Substitutions in a minibinder against a GCN5-related N-acetyltransferase

The starting design was a helical minibinder of 77 residues, set against a GCN5-related N-acetyltransferase from Betaproteobacteria. All structures and binding outcomes here were computed, and none was measured.

Target: MILIKSWQDAQREAYPIRKLVFIEEQGVPEEMELDVFDPLAQHALAYLDSQCIGTARLLAPSRTTGRIGRMAVLPQYRKQGHGGRLLRALLEQGQSKGITQFELHAQLSAIPFYEQLGFIAQGATYDEAGIAHRDMILSI

Starting design: QASAYYEGLPEAAESMDEEEFRRYIQEQVEKLAQYFLERLANASEEDEEEVFEEFERIAEKFRKRRRRAMELFRRRQ

Backbone model:
């Protein structure tokens, strides 16, 4: 089950997952992981048996552009389709509000995952937090 | 004024204990986010993109000042 919530309602469940995955596992600095845009964004939460096991974020810098980020699934629940469900829910939510272009920064290993949902990699490879990334865009 | 939310960071890093400093940082993040929300609520549809671009510049400045303040705090420990 996927629910979409404000940061005020999502924070208790989303933040622990993001801390575990990004800060503890990947070593992302806390000030980069926790930014001021969370209250401006919509947050998808994935539930299994009433437990929140994953999260993702949709920020809308304009009426027609969305930025997907902060995609995190607890280690024991990965590779079970939860990432795809989170992403689809945010795409549907954004589309319903008039967003026609979605963008994200994908680790190279995750590019095939996003391609299955219609994203297209663009631009050069660059390092972000020591991992190679590319920008990806979905236009609808 | 958005500068009010990051101008006090160095002094906080020099004077507060760890719990106080972390709480202070969280409070400034929340206040700045609320400032952004209020600005967007009052912006015209035409101005929203320019306003958001301003927010991105402010947020980057806040992040850099926060990182420097954390460095000062850790050196004091």
């Amino acid at each position: 089950m996927i629910l979409i919530k404000s940061w005020q309602d999502a924070q208790r469940e989303a933040y622990p997952i993001r801390k575990l995955v990004f800060i503890e596992e990947q070593g992302v600095p806390e000030e980069m992981e926790l930014d001021v845009f969370d209250p401006l964004a919509q947050h998808a939460l994935a539930y299994l048996d009433s437990q929140c096991i994953g999260t993702a974020r949709l920020l809308a810098p304009s009426r027609t552009t969305g930025r997907i980020g902060r995609m995190a699934v607890l280690p024991q629940y990965r590779k079970q389709g939860h990432g795809g469900r989170l992403l689809r829910a945010l795409l549907e939510q954004g589309q319903s509000k008039g967003i026609t272009q979605f963008e994200l920064h994908a680790q190279l290993s995750a590019i095939p995952f996003y391609e299955q949902l219609g994203f297209i990699a663009q631009g050069a490879t660059y390092d972000e937090a020591g991992i190679a990334h590319r920008d990806m865009i979905l236009s609808i | 004024q958005a500068s009010a939310y990051y101008e006090g960071l160095p002094e906080a890093a020099e004077s507060m204990d760890e719990e106080e400093f972390r709480r202070y940082i969280q409070e400034q993040v929340e206040k700045l986010a609320q400032y952004f929300l209020e600005r967007l609520a009052n912006a015209s549809e035409e101005d929203e993109e320019e306003v958001f671009e301003e927010f991105e510049r402010i947020a980057e400045k806040f992040r850099k000042r926060r990182r420097r303040a954390m460095e000062l705090f850790r050196r004091r420990q």

The binder's second helix lay along the target's Val36, Phe37, Pro39 and Leu40. Its third helix also covered target Phe37, reaching the Pro61–Arg63 loop on one side and Glu31, Met32 and Leu34 on the other. Binder Glu45 and Glu56 formed salt bridges with target Arg63 and Arg67, respectively. Each step was made from the running best and compared with it.

Step 1 was L32F/L37Q/E48D. Binder Leu32 had touched target Val36, Leu37 had covered target Pro39 and Leu40, and Glu48 had grazed the Pro61–Arg63 loop. Together, the substitutions lowered predicted affinity. Phe32 kept its contact and Asp48 met target Ser62, but Gln37 lost target Pro39 and the Glu45 salt bridge disappeared. A polar amide may have suited the nonpolar patch poorly. The starting design remained the running best.

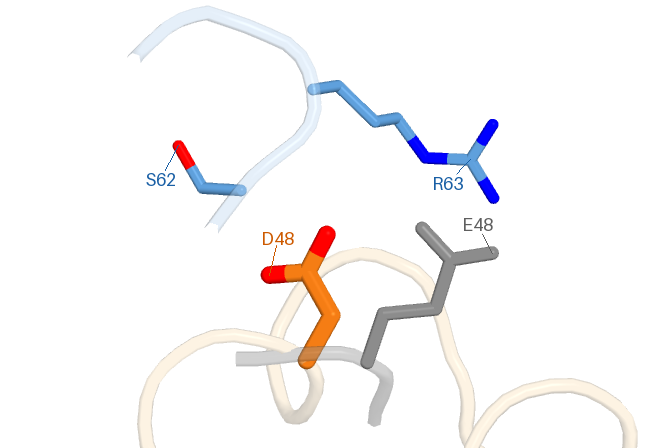
E48D beside target Ser62 and Arg63, with the old side chain gray, the new one orange and target residues blue. Each close-up shows one of several predicted models, with close polar atoms joined by dashes; a bond that most other predictions lack is treated as absent in the text.

Step 2 was I25L/F36M. Binder Ile25 had made no steady target contact, while Phe36 had rested on target Val36, Phe37 and Leu40. The pair helped computed binding and became the running best. Met36 kept the ring's partners, Leu25 stayed clear of the target, and binder Glu48 replaced Glu45 in the bridge to target Arg63. Flexible methionine may have fitted better, though an indirect effect of Leu25 was also possible.

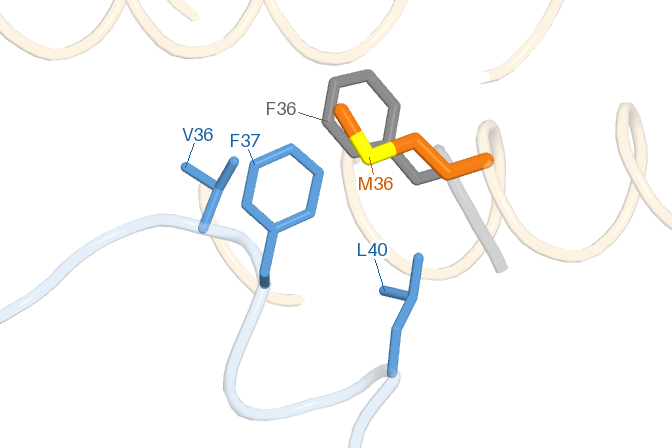
F36M with target Val36, Phe37 and Leu40.

Step 3 was M36K/L37F/F52L/F55L. Binder Met36, Phe52 and Phe55 had all touched target Phe37, with Phe52 also reaching Leu59 and Pro61, while binder Leu37 lay against target Leu40. Predicted recognition of the target was far poorer, and the variant was dropped. It could not be placed reliably, so its contacts were unknown. Adding a charge and removing two rings plausibly disrupted the hydrophobic center.

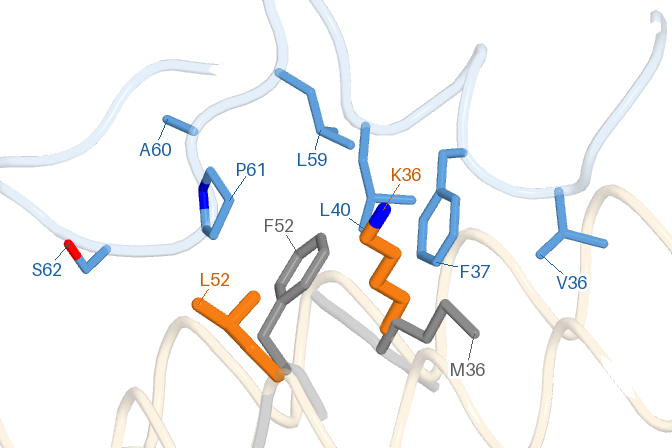
F52L and M36K laid onto the earlier design's pose, near target Val36, Phe37, Leu40 and Leu59–Ser62.

Step 4 was L32M/L37M/E48Y/R67H. Binder Leu32 had touched target Val36, Leu37 target Leu40, and Arg67 target Glu31; Glu48 had held target Arg63 by a salt bridge and a backbone hydrogen bond. The set was predicted to enhance affinity and was carried forward. Met32 kept target Val36, Met37 spanned target Pro39 and Leu40, and Tyr48 settled on target Pro61. His67 hydrogen-bonded to target Glu31 and touched its neighbors Pro29 and Met32. Broader nonpolar contact may have outweighed the lost Glu48 bridge, but no single substitution could be credited.

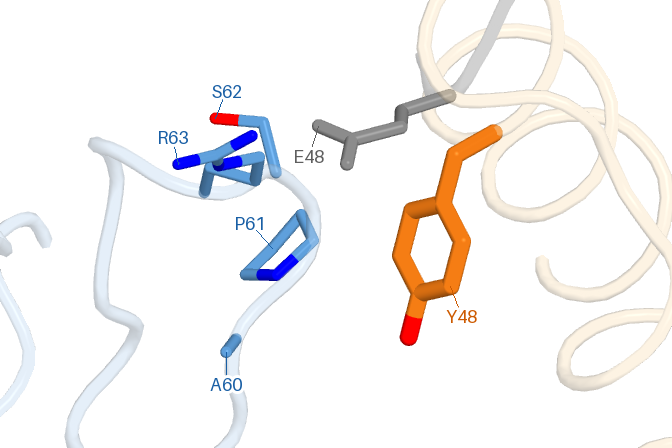
E48Y beside target Ala60, Pro61, Ser62 and Arg63.

Step 5 was E49A/R66M. Binder Glu49 had touched target Ser62, and Arg66 had hydrogen-bonded to the backbone of target Glu31 and Leu34. The computed verdict was a roughly equivalent binder, and the running best stood. Ala49 still reached target Ser62, while Met66 lay against target Leu34. Nonpolar contact may have compensated for the missing hydrogen bonds.

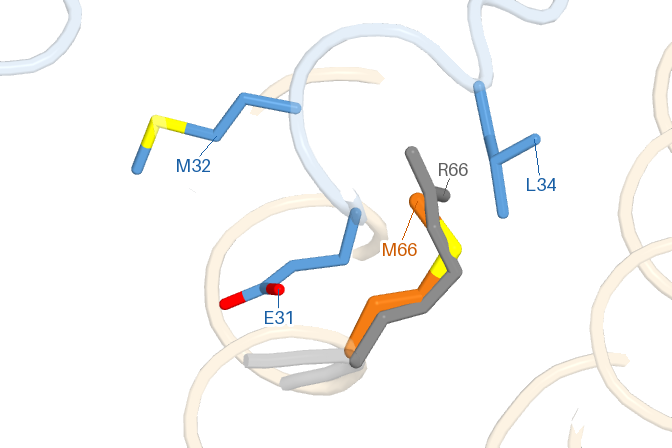
R66M with target Glu31, Met32 and Leu34.

Step 6 was R22H/M36D/E49D/R63M. Binder Arg22 had paired with target Glu30, Met36 had covered target Val36 and Phe37, Glu49 had touched target Ser62, and Arg63 had hydrogen-bonded to the backbone of target Met32. The combination seemed to hurt modelled binding badly and was discarded. His22 and Asp36 made no steady contact, Asp49 stayed on target Ser62, and Met63 moved to target Asp35. A short, charged side chain facing the hydrophobic patch was a likely cause, alongside the lost Arg22 bridge.

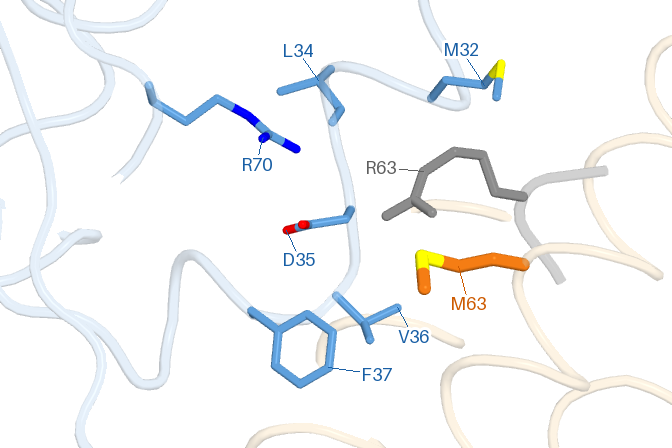
R63M among target Met32, Leu34–Phe37 and Arg70.

Step 7 was F52V/F55W/F62M. Binder Phe52 had spanned target Phe37, Leu59 and Pro61, Phe55 had touched target Phe37, and Phe62 target Val36. These substitutions sharply lowered predicted affinity and were not kept. No dependable arrangement of the complex emerged. All three positions stayed hydrophobic, suggesting that size and shape mattered as well.

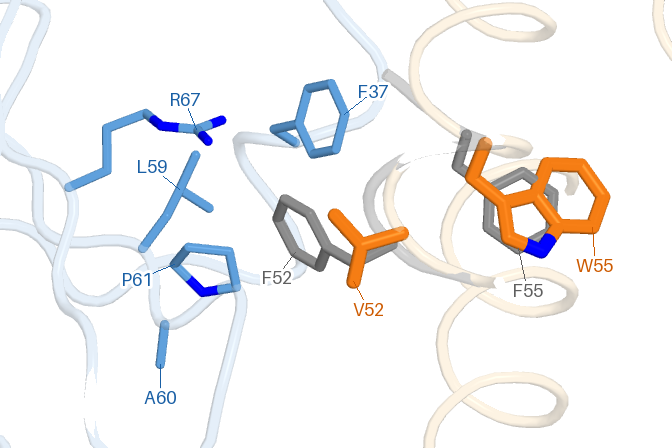
F52V and F55W near target Phe37, Leu59–Pro61 and Arg67.

Step 8 was Y48I/E56R. Binder Tyr48 had rested on target Pro61, while Glu56 had touched target Phe37 and paired with target Arg67. Computed binding suffered greatly, leaving the running best unchanged. The variant's position on the target was uncertain. Replacing an attractive charge pair with two arginines was a plausible cause, though losing the tyrosine ring may have contributed.

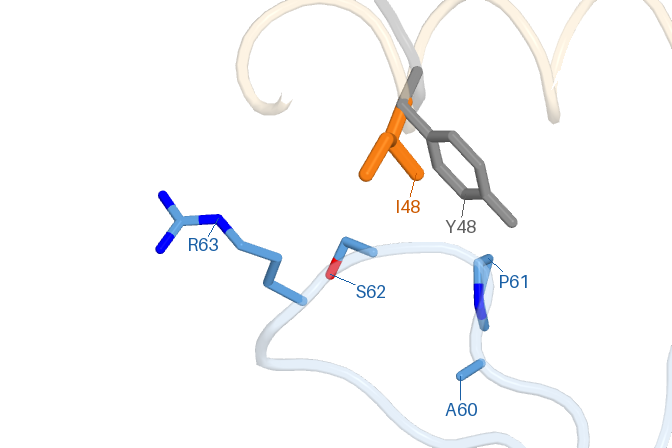
Y48I beside the target's Ala60–Arg63 loop.

Step 9 was L40Y/R74H. Binder Leu40 had met the target's own Leu40, and Arg74 had formed a salt bridge with target Glu31. Predicted recognition was much poorer, and the pair was set aside. Tyr40 hydrogen-bonded to the backbone of target Ala60, His74 lost steady contact, and the Glu45 bridge also went. The new hydrogen bond apparently did not repay the lost packing and charge pairs.

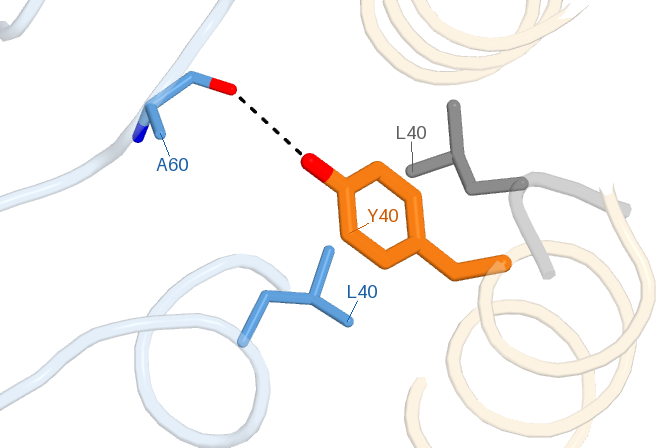
L40Y with target Leu40 and Ala60.

Step 10 was E11A/E45P/R63K/R66M. Binder Glu11 had made no steady contact, Glu45 had paired with target Arg63, and binder Arg63 and Arg66 had hydrogen-bonded to the target backbone at Glu31, Met32 and Leu34. The set was about neutral for predicted affinity and was not adopted. Ala11 stayed clear, Pro45 only brushed target Arg63, Lys63 sat near the like-charged target Arg70, and Met66 touched target Glu31. The lost polar contacts therefore appeared dispensable in this combination.

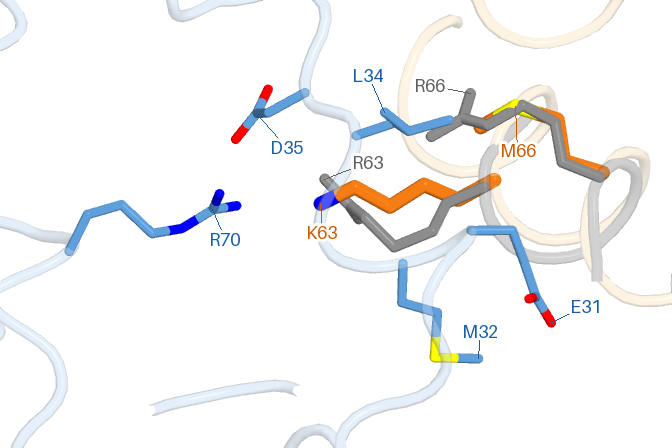
R63K and R66M near target Glu31, Met32, Leu34, Asp35 and Arg70.

Step 11 was M37Q/E45Q/Y48V. Binder Met37 had covered target Pro39 and Leu40, Glu45 had bridged to target Arg63, and Tyr48 had touched target Pro61. The result was a greatly impaired binder by prediction, and it was dropped. Gln37 lost target Pro39, as in step 1, Gln45 touched target Arg63 without a salt bridge, and Val48 shifted to target Ser62. Since step 10 had tolerated losing that bridge, uncovering the two target prolines seemed the likelier cause.

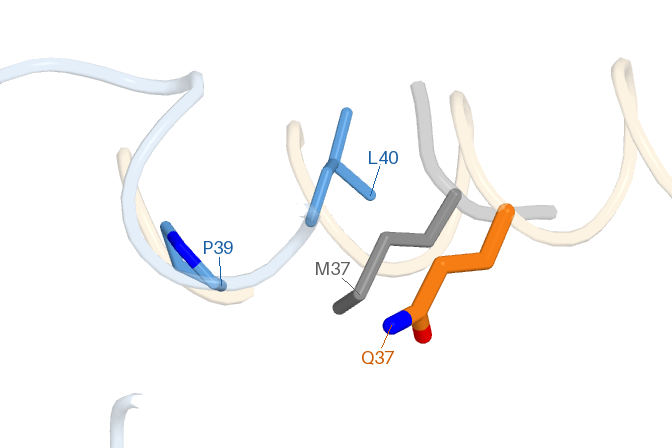
M37Q with target Pro39 and Leu40.

Step 12 was A33L/M37K/R66L. Binder Ala33 had sat against target Val36 and Pro39, Met37 against target Pro39 and Leu40, and Arg66 along the target backbone at Glu31 and Leu34. The changes appeared very harmful to modelled binding and were not retained. Leu33 kept only target Pro39, Lys37 scarcely reached it, and Leu66 touched target Glu31. Binder Val29 and Phe62 also lost target Val36. Bulk at 33 may have pushed the helix away, while lysine probably suited the nonpolar patch poorly.

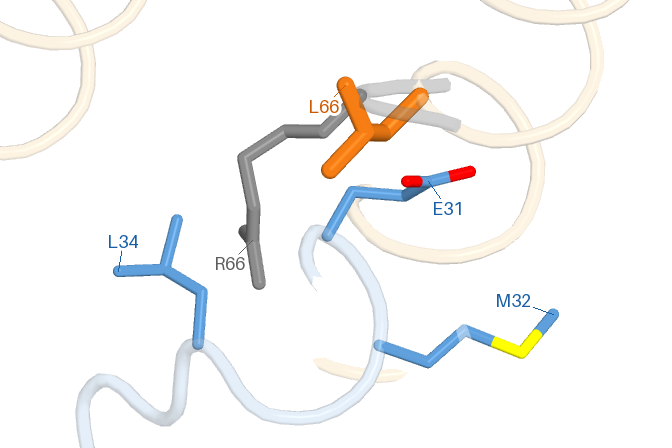
R66L with target Glu31, Met32 and Leu34.

Step 13 was E60A/K61E/R63K. Binder Glu60 and Lys61 had made no steady target contact, while Arg63 had touched target Met32 and hydrogen-bonded to its backbone. The substitutions raised predicted affinity, giving a new running best. Lys63 stayed on target Met32 without the hydrogen bond, and Ala60 and Glu61 remained out of contact. Binder Met36 and Phe52 both gained target Leu40, although Glu71 came near the like-charged target Glu31. A subtle reseating may have helped, but the substituted residues' own contacts did not explain the gain.

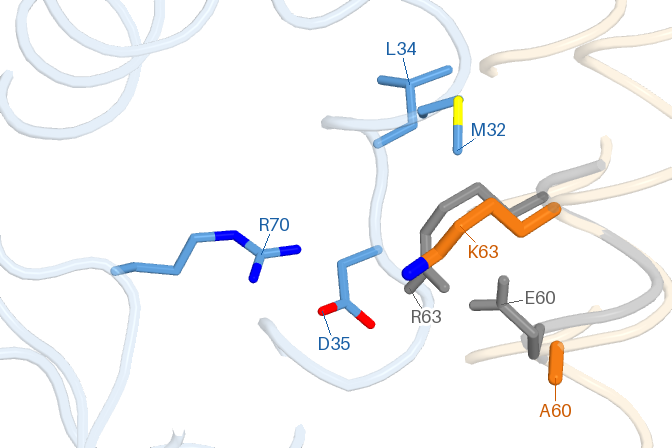
R63K and E60A near target Met32, Leu34, Asp35 and Arg70.

Step 14 was V29I/F62I. Binder Val29 had touched target Leu34 and Val36, and Phe62 had only skimmed target Val36. The pair hurt computed binding severely and was discarded. Ile29 kept both partners, Ile62 made no steady contact, and binder Phe52 lost target Leu40. So large an effect was hard to explain from these contacts; altered packing between the binder's helices was one possibility.

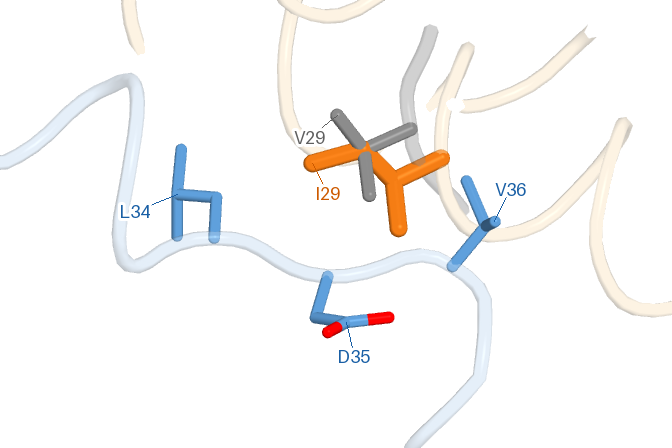
V29I with target Leu34, Asp35 and Val36.

Step 15 was R22F/A33S/E71Q. Binder Arg22 had paired with target Glu30, Ala33 had touched target Val36 and Pro39, and Glu71 had sat near target Glu31. Predicted recognition was poorer, so the running best held. Phe22 lay across target Glu30, Glu31 and Leu34, Ser33 added a hydrogen bond to the backbone of target Val36, and Gln71 removed the like-charge pairing. These apparent gains may have been outweighed by losing the Arg22 bridge and the contacts of binder Phe52, Lys63 and His67 with target Leu40, Met32 and Pro29, respectively.

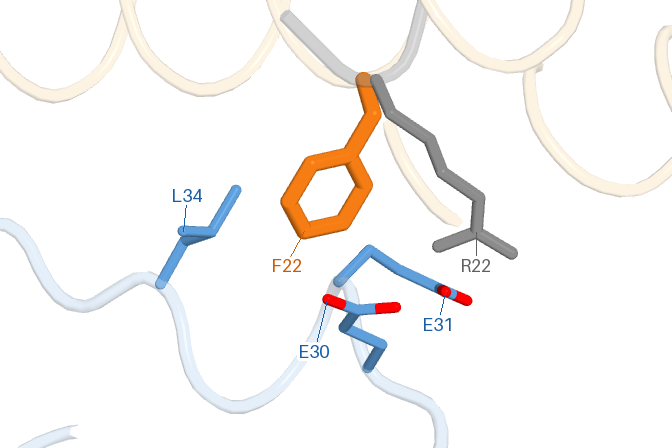
R22F with target Glu30, Glu31 and Leu34.

Step 16 was F55L/F62I. Binder Phe55 and Phe62 had only light contact with target Phe37 and Val36, respectively. The pair was predicted to reduce affinity and was not kept. Leu55 still grazed target Phe37, Ile62 had no steady partner, and binder Phe52 again lost target Leu40. The same loss in step 14, which shared F62I, suggested that the Phe62 ring supported the interface indirectly.

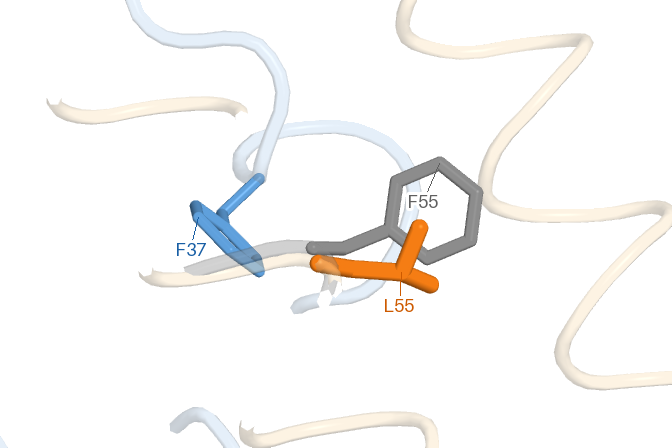
F55L beside target Phe37.

Step 17 was R22E/F52S/A59Q. Binder Arg22 had bridged to target Glu30, Phe52 had covered target Phe37, Leu40 and Pro61, and Ala59 had sat against target Phe37. The computed verdict was a severely impaired binder, and the variant was dropped. It could not be positioned with any certainty. Charge repulsion at 22, a cavity at 52 and crowding at 59 were all plausible contributors.

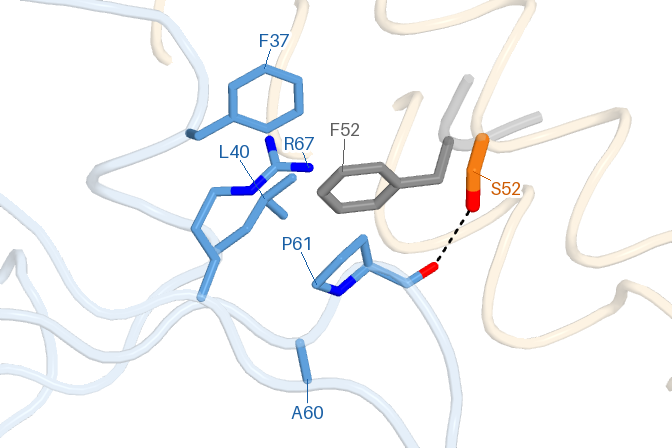
F52S near target Phe37, Leu40, Ala60, Pro61 and Arg67.

The overall best was the step 13 design, carrying I25L/L32M/F36M/L37M/E48Y/E60A/K61E/R63K/R67H. It was predicted to bind far better than the start, with a confidently modelled interface.

Final design: QASAYYEGLPEAAESMDEEEFRRYLQEQVEKMAQYMMERLANASEEDYEEVFEEFERIAAEFKKRRHRAMELFRRRQ

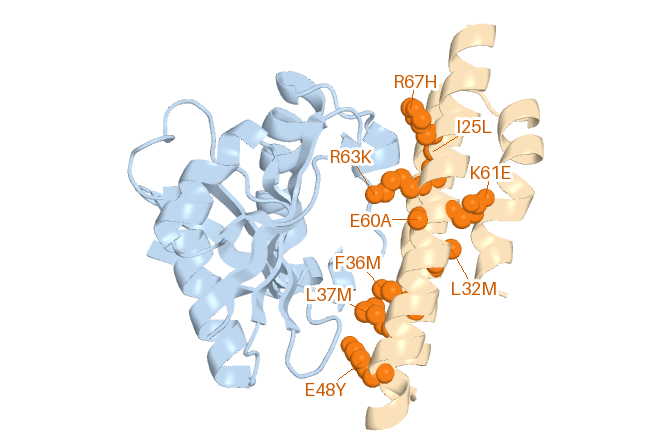
The whole final complex, with the target pale blue, the binder pale orange and side chains that differ from the start as orange spheres.

The predictions favored a close hydrophobic cover over target Val36, Phe37, Pro39, Leu40 and Pro61. On the binder, that meant methionine at 32, 36 and 37, valine at 29, leucine at 40, small alanines at 33 and 59, phenylalanine at 52, 55 and 62, and tyrosine at 48. Around this center, they favored binder Glu56 opposite target Arg67, Arg22 and Arg74 opposite target Glu30 and Glu31, and His67 beside target Pro29 and Glu31. Binder positions 45, 49, 63 and 66 accepted some substitutions. Predicted binding fell in variants that put charge at 36, a polar or charged side chain at 37, or extra bulk at 33, and in those that removed the rings at 52 or 62 or reversed the charge at 22 or 56. Because substitutions always came in groups, these preferences remained inferences from combinations.